Interface mutations in a nanobody designed against a DUF1330 domain-containing protein

The target is a DUF1330 domain-containing protein from Alphaproteobacteria, and the sequence used may represent a single domain. The modelled site combines helix, strand and loop residues.

Target sequence: MAKGYWIGRVDVSDPEGYKEYVAANAAVFRKYGARFLVRGGAFESPEGQSRSRNVVLEFADYATALACYHSPEYQAAKALRDGRSEADMLIIEGYDGPQPG

Starting nanobody (VHH): ELQLVESGGGLVQAGGSLTVSCAASGFTFRYQAVGWSRQAPGKERELVAMIISRRYIKYADTVEGRFTISRDNAKNTLYLQMNSLKPEDTAMYYCVAKLGDPLDDDPDRNTYWGQGTQVTVSG

Predicted structure:
Amino acid sequence: MAKGYWIGRVDVSDPEGYKEYVAANAAVFRKYGARFLVRGGAFESPEGQSRSRNVVLEFADYATALACYHSPEYQAAKALRDGRSEADMLIIEGYDGPQPG
Amino acid sequence: ELQLVESGGGLVQAGGSLTVSCAASGFTFRYQAVGWSRQAPGKERELVAMIISRRYIKYADTVEGRFTISRDNAKNTLYLQMNSLKPEDTAMYYCVAKLGDPLDDDPDRNTYWGQGTQVTVSG
């Protein structure tokens, strides 16, 4: 079964305030079995536009990734980042088919 | 290879002005948090000014709009314009880049420093 993912690209304008959101989202991610694959790591951006903080979360499947985002608990946590960041968020189904070569 | 090279330090009279520069290479300059810290003899390093996320800028209270940070993304150069200098501003000034998570408070993790440029304010 293919995994589910969140891909987030974020510009944080208020790092101290944003940490309130981060603290609040931890329990939600634990409840939905989320696993960070990328969490603010160093990066190069050779083409196109980028944002300064990038995250990838992995979930057991796409339905779980969607359920986490739309949960009342996550939406309450998300409100804590209002006015403290600009984000592009994407929820996407993983690929478990053949790899090249 | 990542490099941060400061220049422009020197001796200046109290009340005077000075600009220090930092030439940066080896990373995507325009997207990273970059800034200036300083260390006076016998004191801990303190943040002076930081460009965080695009154009968001933070200054230490002690530089109270006397200092202006800016960057030229075409030249990969960071600047600190220092006006109304006081003897208390005497310090080694370091260019700093944070390539890791902007939420990471650890001063050593994914944080890179130049060798510094000395600013001495007399009078």

Numbering is sequential along each chain and follows no antibody scheme. Residues belong to the nanobody unless marked as the target's. All structures and binding effects described here come from computation, not measurement. Each mutant is built on and compared with the current lead, initially the starting nanobody, which cannot be placed reliably on the target.

S53M lengthens a CDR2 serine whose contacts are unknown. Predicted binding is essentially unchanged, and the mutation is not kept. The methionine leaves the pose uncertain.

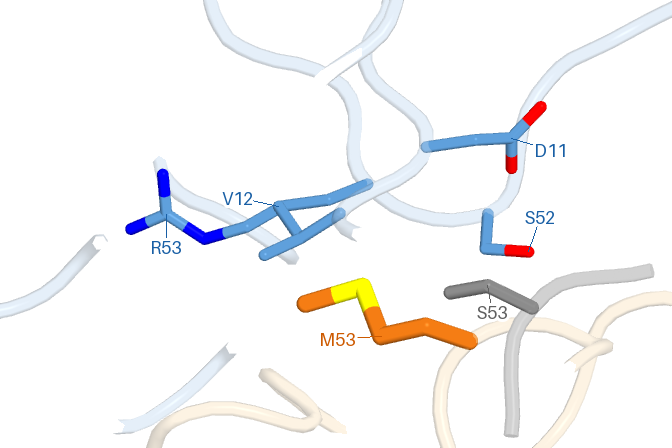
S53M, with the old side chain gray, the new one orange, and target D11, V12, S52 and R53 blue. Each close-up shows one of several predicted models, with close polar atoms joined by dashes; a bond that most other predictions lack is treated as absent in the text.

G100F replaces a CDR3 glycine with a bulky aromatic residue. The mutant is expected to be a weaker binder. Neither model is reliable enough to show why.

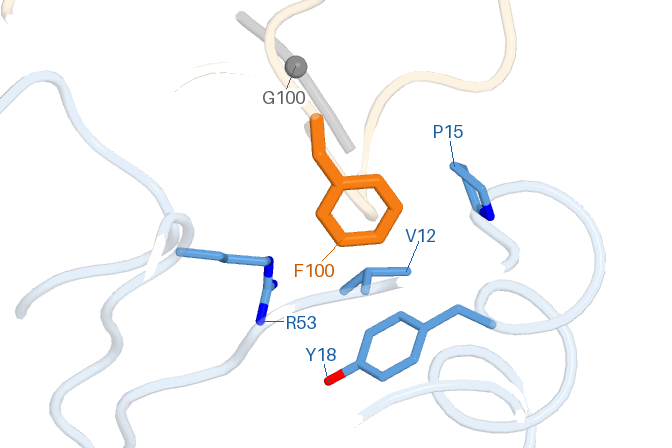
G100F with target V12, P15, Y18 and R53, the old binder overlaid on the new pose.

Y31T removes a ring from CDR1, while L103Q makes a CDR3 side chain polar. The pair is computed to be unfavorable. Lost hydrophobic surface may matter, but the contacts remain undefined.

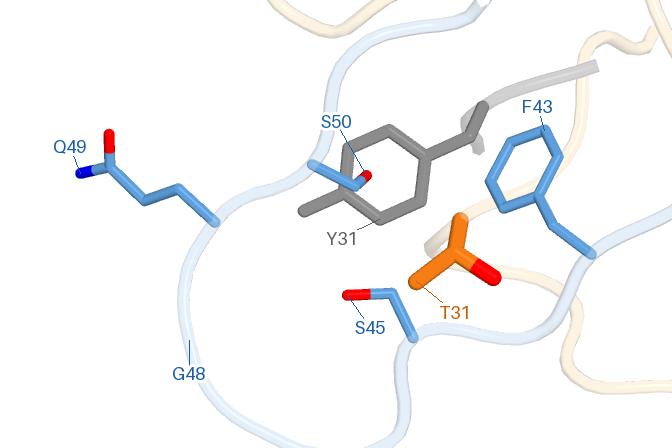
Y31T with target F43, Q49 and S50.

S53R puts a long, positive side chain in CDR2. Predicted binding is reduced, with no dependable pose to explain the loss.

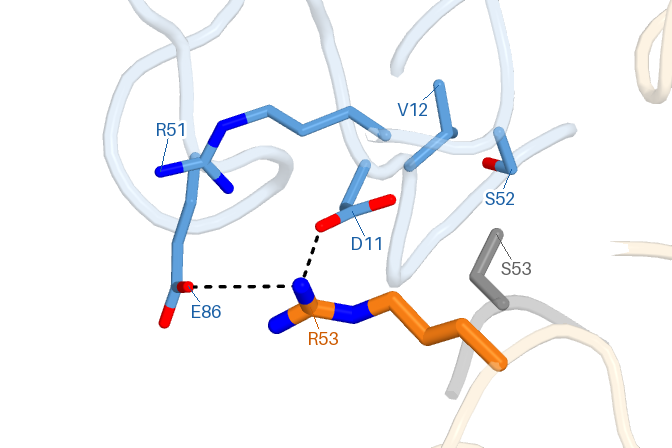
S53R with target D11, R51, S52 and E86.

R54L in CDR2 and D101N in CDR3 each remove a charge. A weaker binder is expected. Placement remains uncertain, and the two effects cannot be separated.

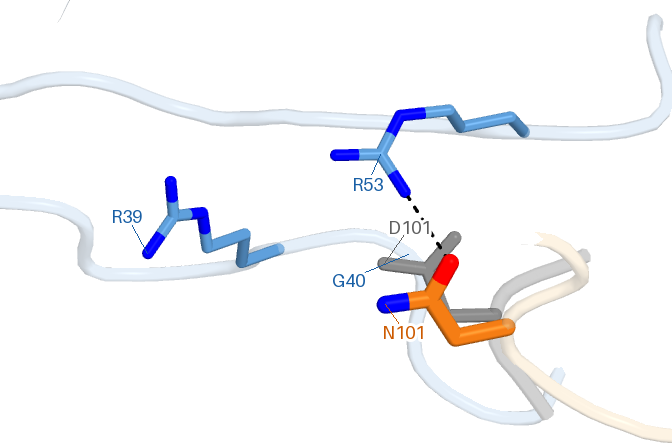
D101N with target R39, G40 and R53.

G100A adds a methyl group to CDR3, and D105N neutralizes an acid in the same loop. Together they are computed to be unfavorable, for reasons the unsettled model cannot supply.

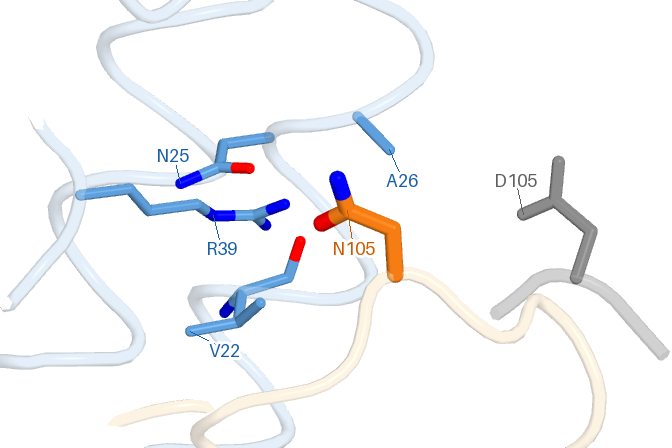
D105N with target V22, N25, A26 and R39, the old binder overlaid on the new pose.

R54P constrains the CDR2 backbone, while L103E swaps a CDR3 leucine for an acid. Predicted binding is reduced. Again the contacts are unresolved, and the starting nanobody remains the current lead.

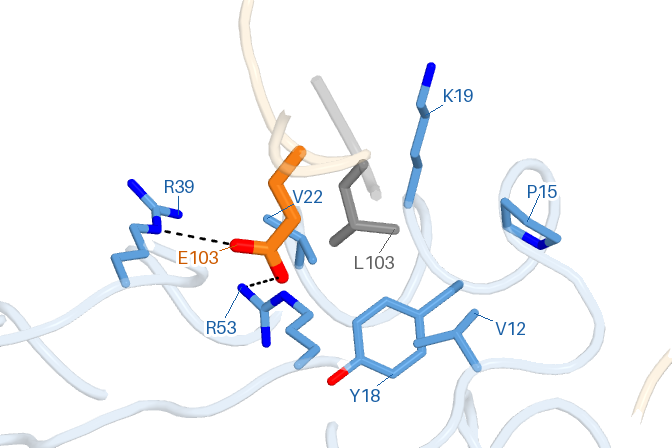
L103E with target P15, Y18, K19 and R53.

S53G removes the CDR2 serine's side chain, and N110H places a histidine in CDR3. Predicted binding is improved, and this mutant becomes the current lead, now with an interpretable pose. G53 grazes target D11 and S52, while H110 has no consistent partner. Glycine may allow a closer or more flexible fit than serine, methionine or arginine, although neither mutation is tested alone.

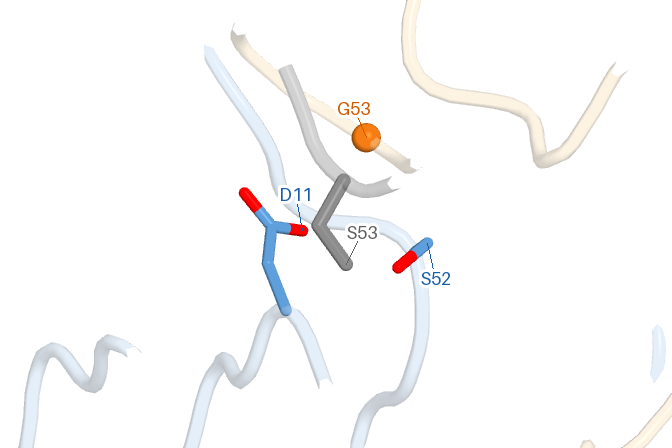
S53G with target D11 and S52, the old binder overlaid on the new pose.

Y31Q replaces a ring resting against target Q49 and S50, and G100N enlarges a glycine that brushes target G40. The mutant is expected to be a much weaker binder, and its pose becomes uncertain. Lost aromatic packing or crowding at position 100 could be responsible, and either would fit the earlier losses involving these positions.

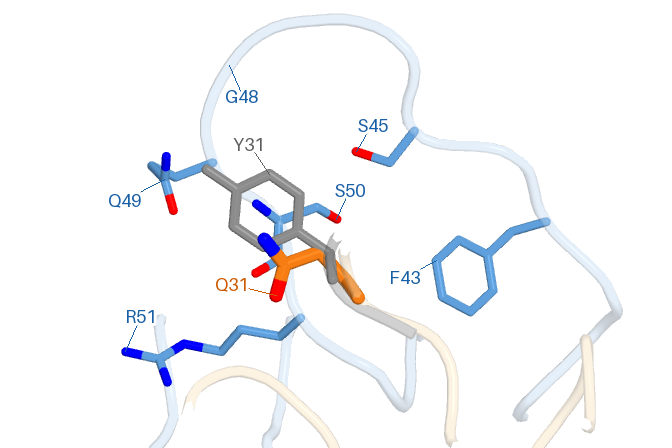
Y31Q with target F43, Q49, S50 and R51.

L103W enlarges the CDR3 leucine that sits against target R53 and the target helix residues P15, Y18 and K19. This is computed to be strongly unfavorable. The nanobody no longer has a reliable placement, suggesting that tryptophan is too large here. The earlier glutamine and glutamate mutants, though each carries another mutation, also fit a preference for a medium-sized hydrophobic residue.

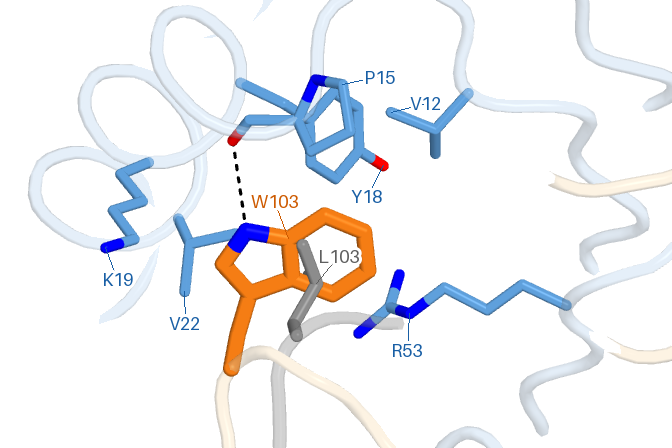
L103W with target P15, Y18, K19 and R53.

R55S shortens a CDR2 arginine that forms a salt bridge with target E86. Predicted binding is about the same, so the current lead stands. The serine makes only glancing contact with target D11. The bridge appears dispensable, perhaps because its attraction is offset by the cost of desolvating the charges.

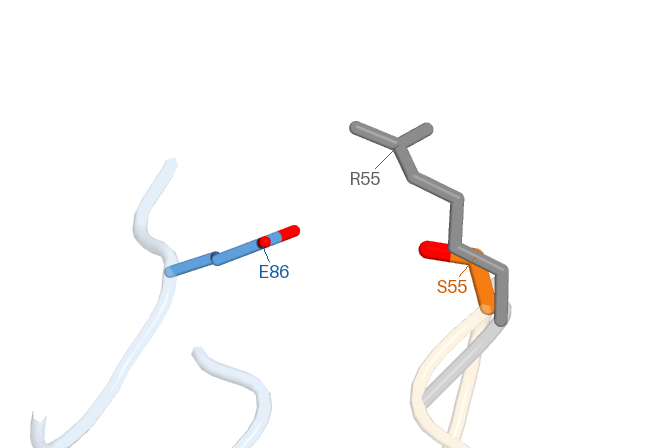
R55S with target E86.

P102Y replaces a CDR3 proline lying against target R53. The mutant is expected to be a stronger binder and becomes the current lead. The tyrosine contacts target V12, S52 and R53, and hydrogen bonds to target S52 and the backbone of target V12. Elsewhere, Y31 gains contact with target F43. A ring bearing a hydroxyl probably suits this partly polar surface, and release of the proline's backbone constraint may also help.

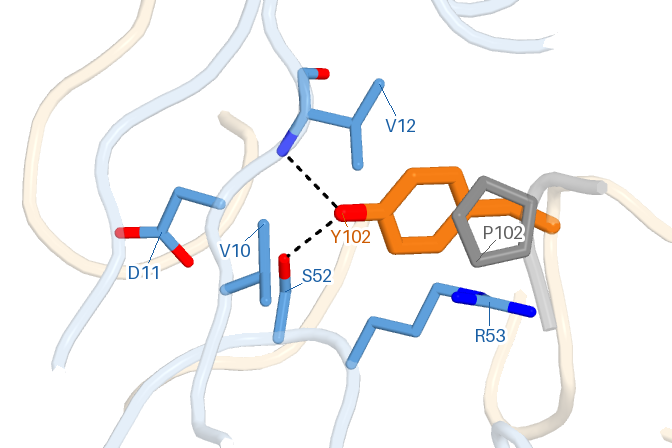
P102Y with target V12, S52 and R53.

Q32M changes a CDR1 glutamine that leans on target F43 and hydrogen bonds to its backbone. Predicted binding is sharply reduced, and the pose is no longer trustworthy. Methionine is similar in length but lacks the amide, so the hydrogen bond is probably an important anchor.

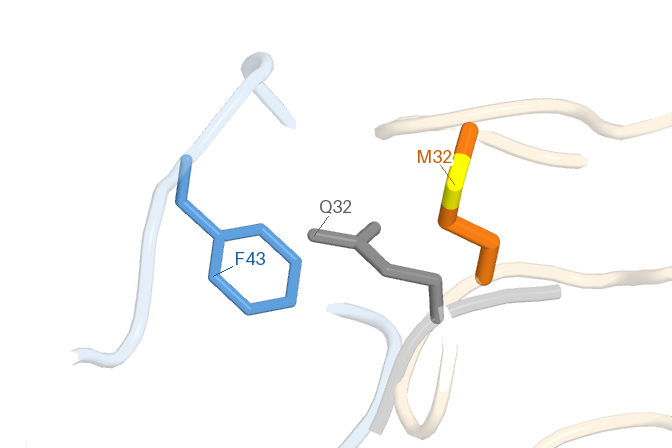
Q32M with target F43.

R54K and Y102I are made together. R54 forms a salt bridge with target D88, lies against target R51 despite their like charges, and hydrogen bonds to the backbone of target S50, while its own backbone bonds to target D11. Y102 spans target V12, S52 and R53. The pair is computed to be unfavorable. K54 trades the arginine's network for packing and a salt bridge with target D11, and I102 touches target V12 and R53 without hydrogen bonds. Y31 loses target Q49 but gains target S45 and a bond to the target S50 backbone. Q32 and H110 lose packing against target F43 and A42, respectively. Lost polar contacts at either mutated position could explain the result.

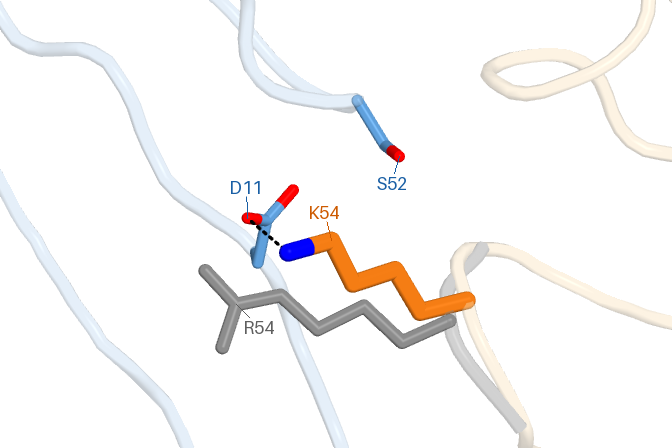
R54K with target D11 and S52, the old binder overlaid on the new pose.

R54E reverses the charge of that same arginine, and L99W enlarges a CDR3 leucine that skims target G41, A42 and F43. A weaker binder is expected. W99 rests on target A42, but E54 holds no lasting contact, possibly because target D11 and D88 repel it. CDR1 also loosens: R30 and Q32 lose their bonds to the backbone of target G48 and F43, respectively, and Y31 leaves target Q49. Either mutation may contribute.

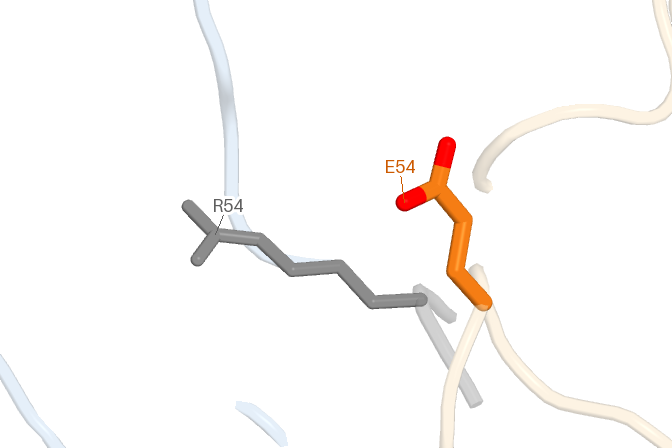
R54E, the old binder overlaid on the new pose, with no target residue near enough to draw.

Y102I alone replaces the tyrosine that hydrogen bonds to target V12 and S52. Predicted binding is reduced. The isoleucine only just reaches target P15 and R53, and H110 loses contact with target A42. Like proline, isoleucine lacks the tyrosine's reach and hydroxyl, a likely reason for the loss. This mutation could also account for the earlier result with R54K, leaving the lysine's own effect unknown.

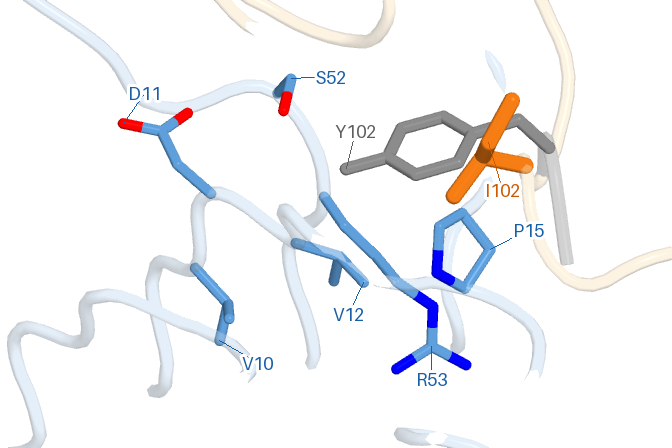
Y102I with target V12, P15, S52 and R53.

A33I enlarges a CDR1 alanine with no stable target contact, and R55G removes the side chain that pairs with target E86. The combination is computed to be favorable and becomes the current lead. I33 reaches target S52, while G55 has no persistent partner. L99 now packs against target A42 and forms a backbone-to-backbone hydrogen bond with target F43. D101 shifts its packing from target G40 to target R53, and Y102 gives up its contacts with target V12. The isoleucine may fill a gap and the glycine may help the loops resettle, but their contributions are not separated.

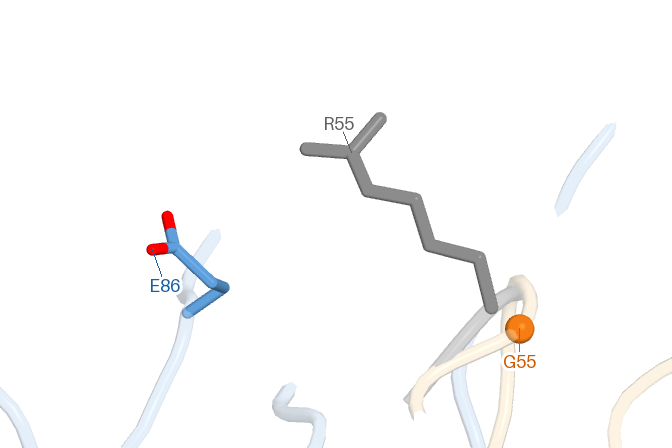
R55G with target E86.

This mutant is the best design overall, carrying A33I, S53G, R55G, P102Y and N110H. It is expected to be a much stronger binder than the starting nanobody, although its interface is predicted with only moderate confidence.

Final sequence: ELQLVESGGGLVQAGGSLTVSCAASGFTFRYQIVGWSRQAPGKERELVAMIIGRGYIKYADTVEGRFTISRDNAKNTLYLQMNSLKPEDTAMYYCVAKLGDYLDDDPDRHTYWGQGTQVTVSG

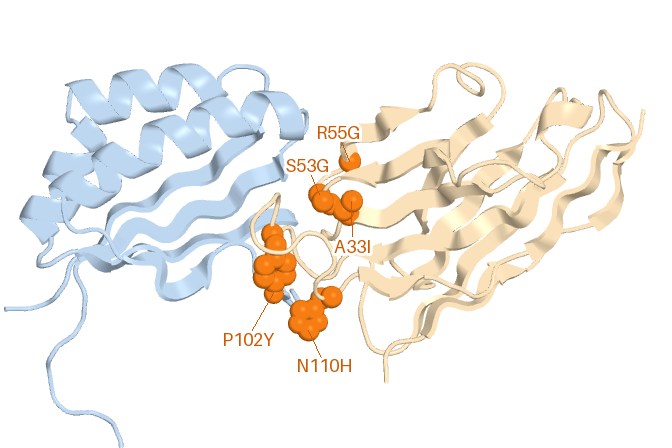
The final complex, with the target pale blue, the nanobody pale orange, and side chains that differ from the start as orange spheres.

The predictions favor a binder that combines closely fitted packing with hydrogen bonds to the target's loop backbone. Single mutations give the clearest support to an amide at position 32 for target F43, a medium-sized hydrophobic residue at 103 against target Y18 and R53, and tyrosine at 102. In the final model that tyrosine lies on target G40 and G41 and bonds to the backbone of target A42, so its exact partners are less certain than its predicted benefit. Paired mutations suggest an aromatic ring at 31, isoleucine at 33, glycine at 53 and 100, and arginine at 54 facing target D88. The modelled interface also includes salt bridges from D104 to target K19 and from D105 to target R39, backbone hydrogen bonds from L99 and D101, and packing of Y56 and H110 against target S13 and A42, none tested in isolation. Position 55 appears not to need its charge. The predictions argue most strongly against tryptophan's bulk at 103 and loss of the amide at 32, and also against isoleucine at 102.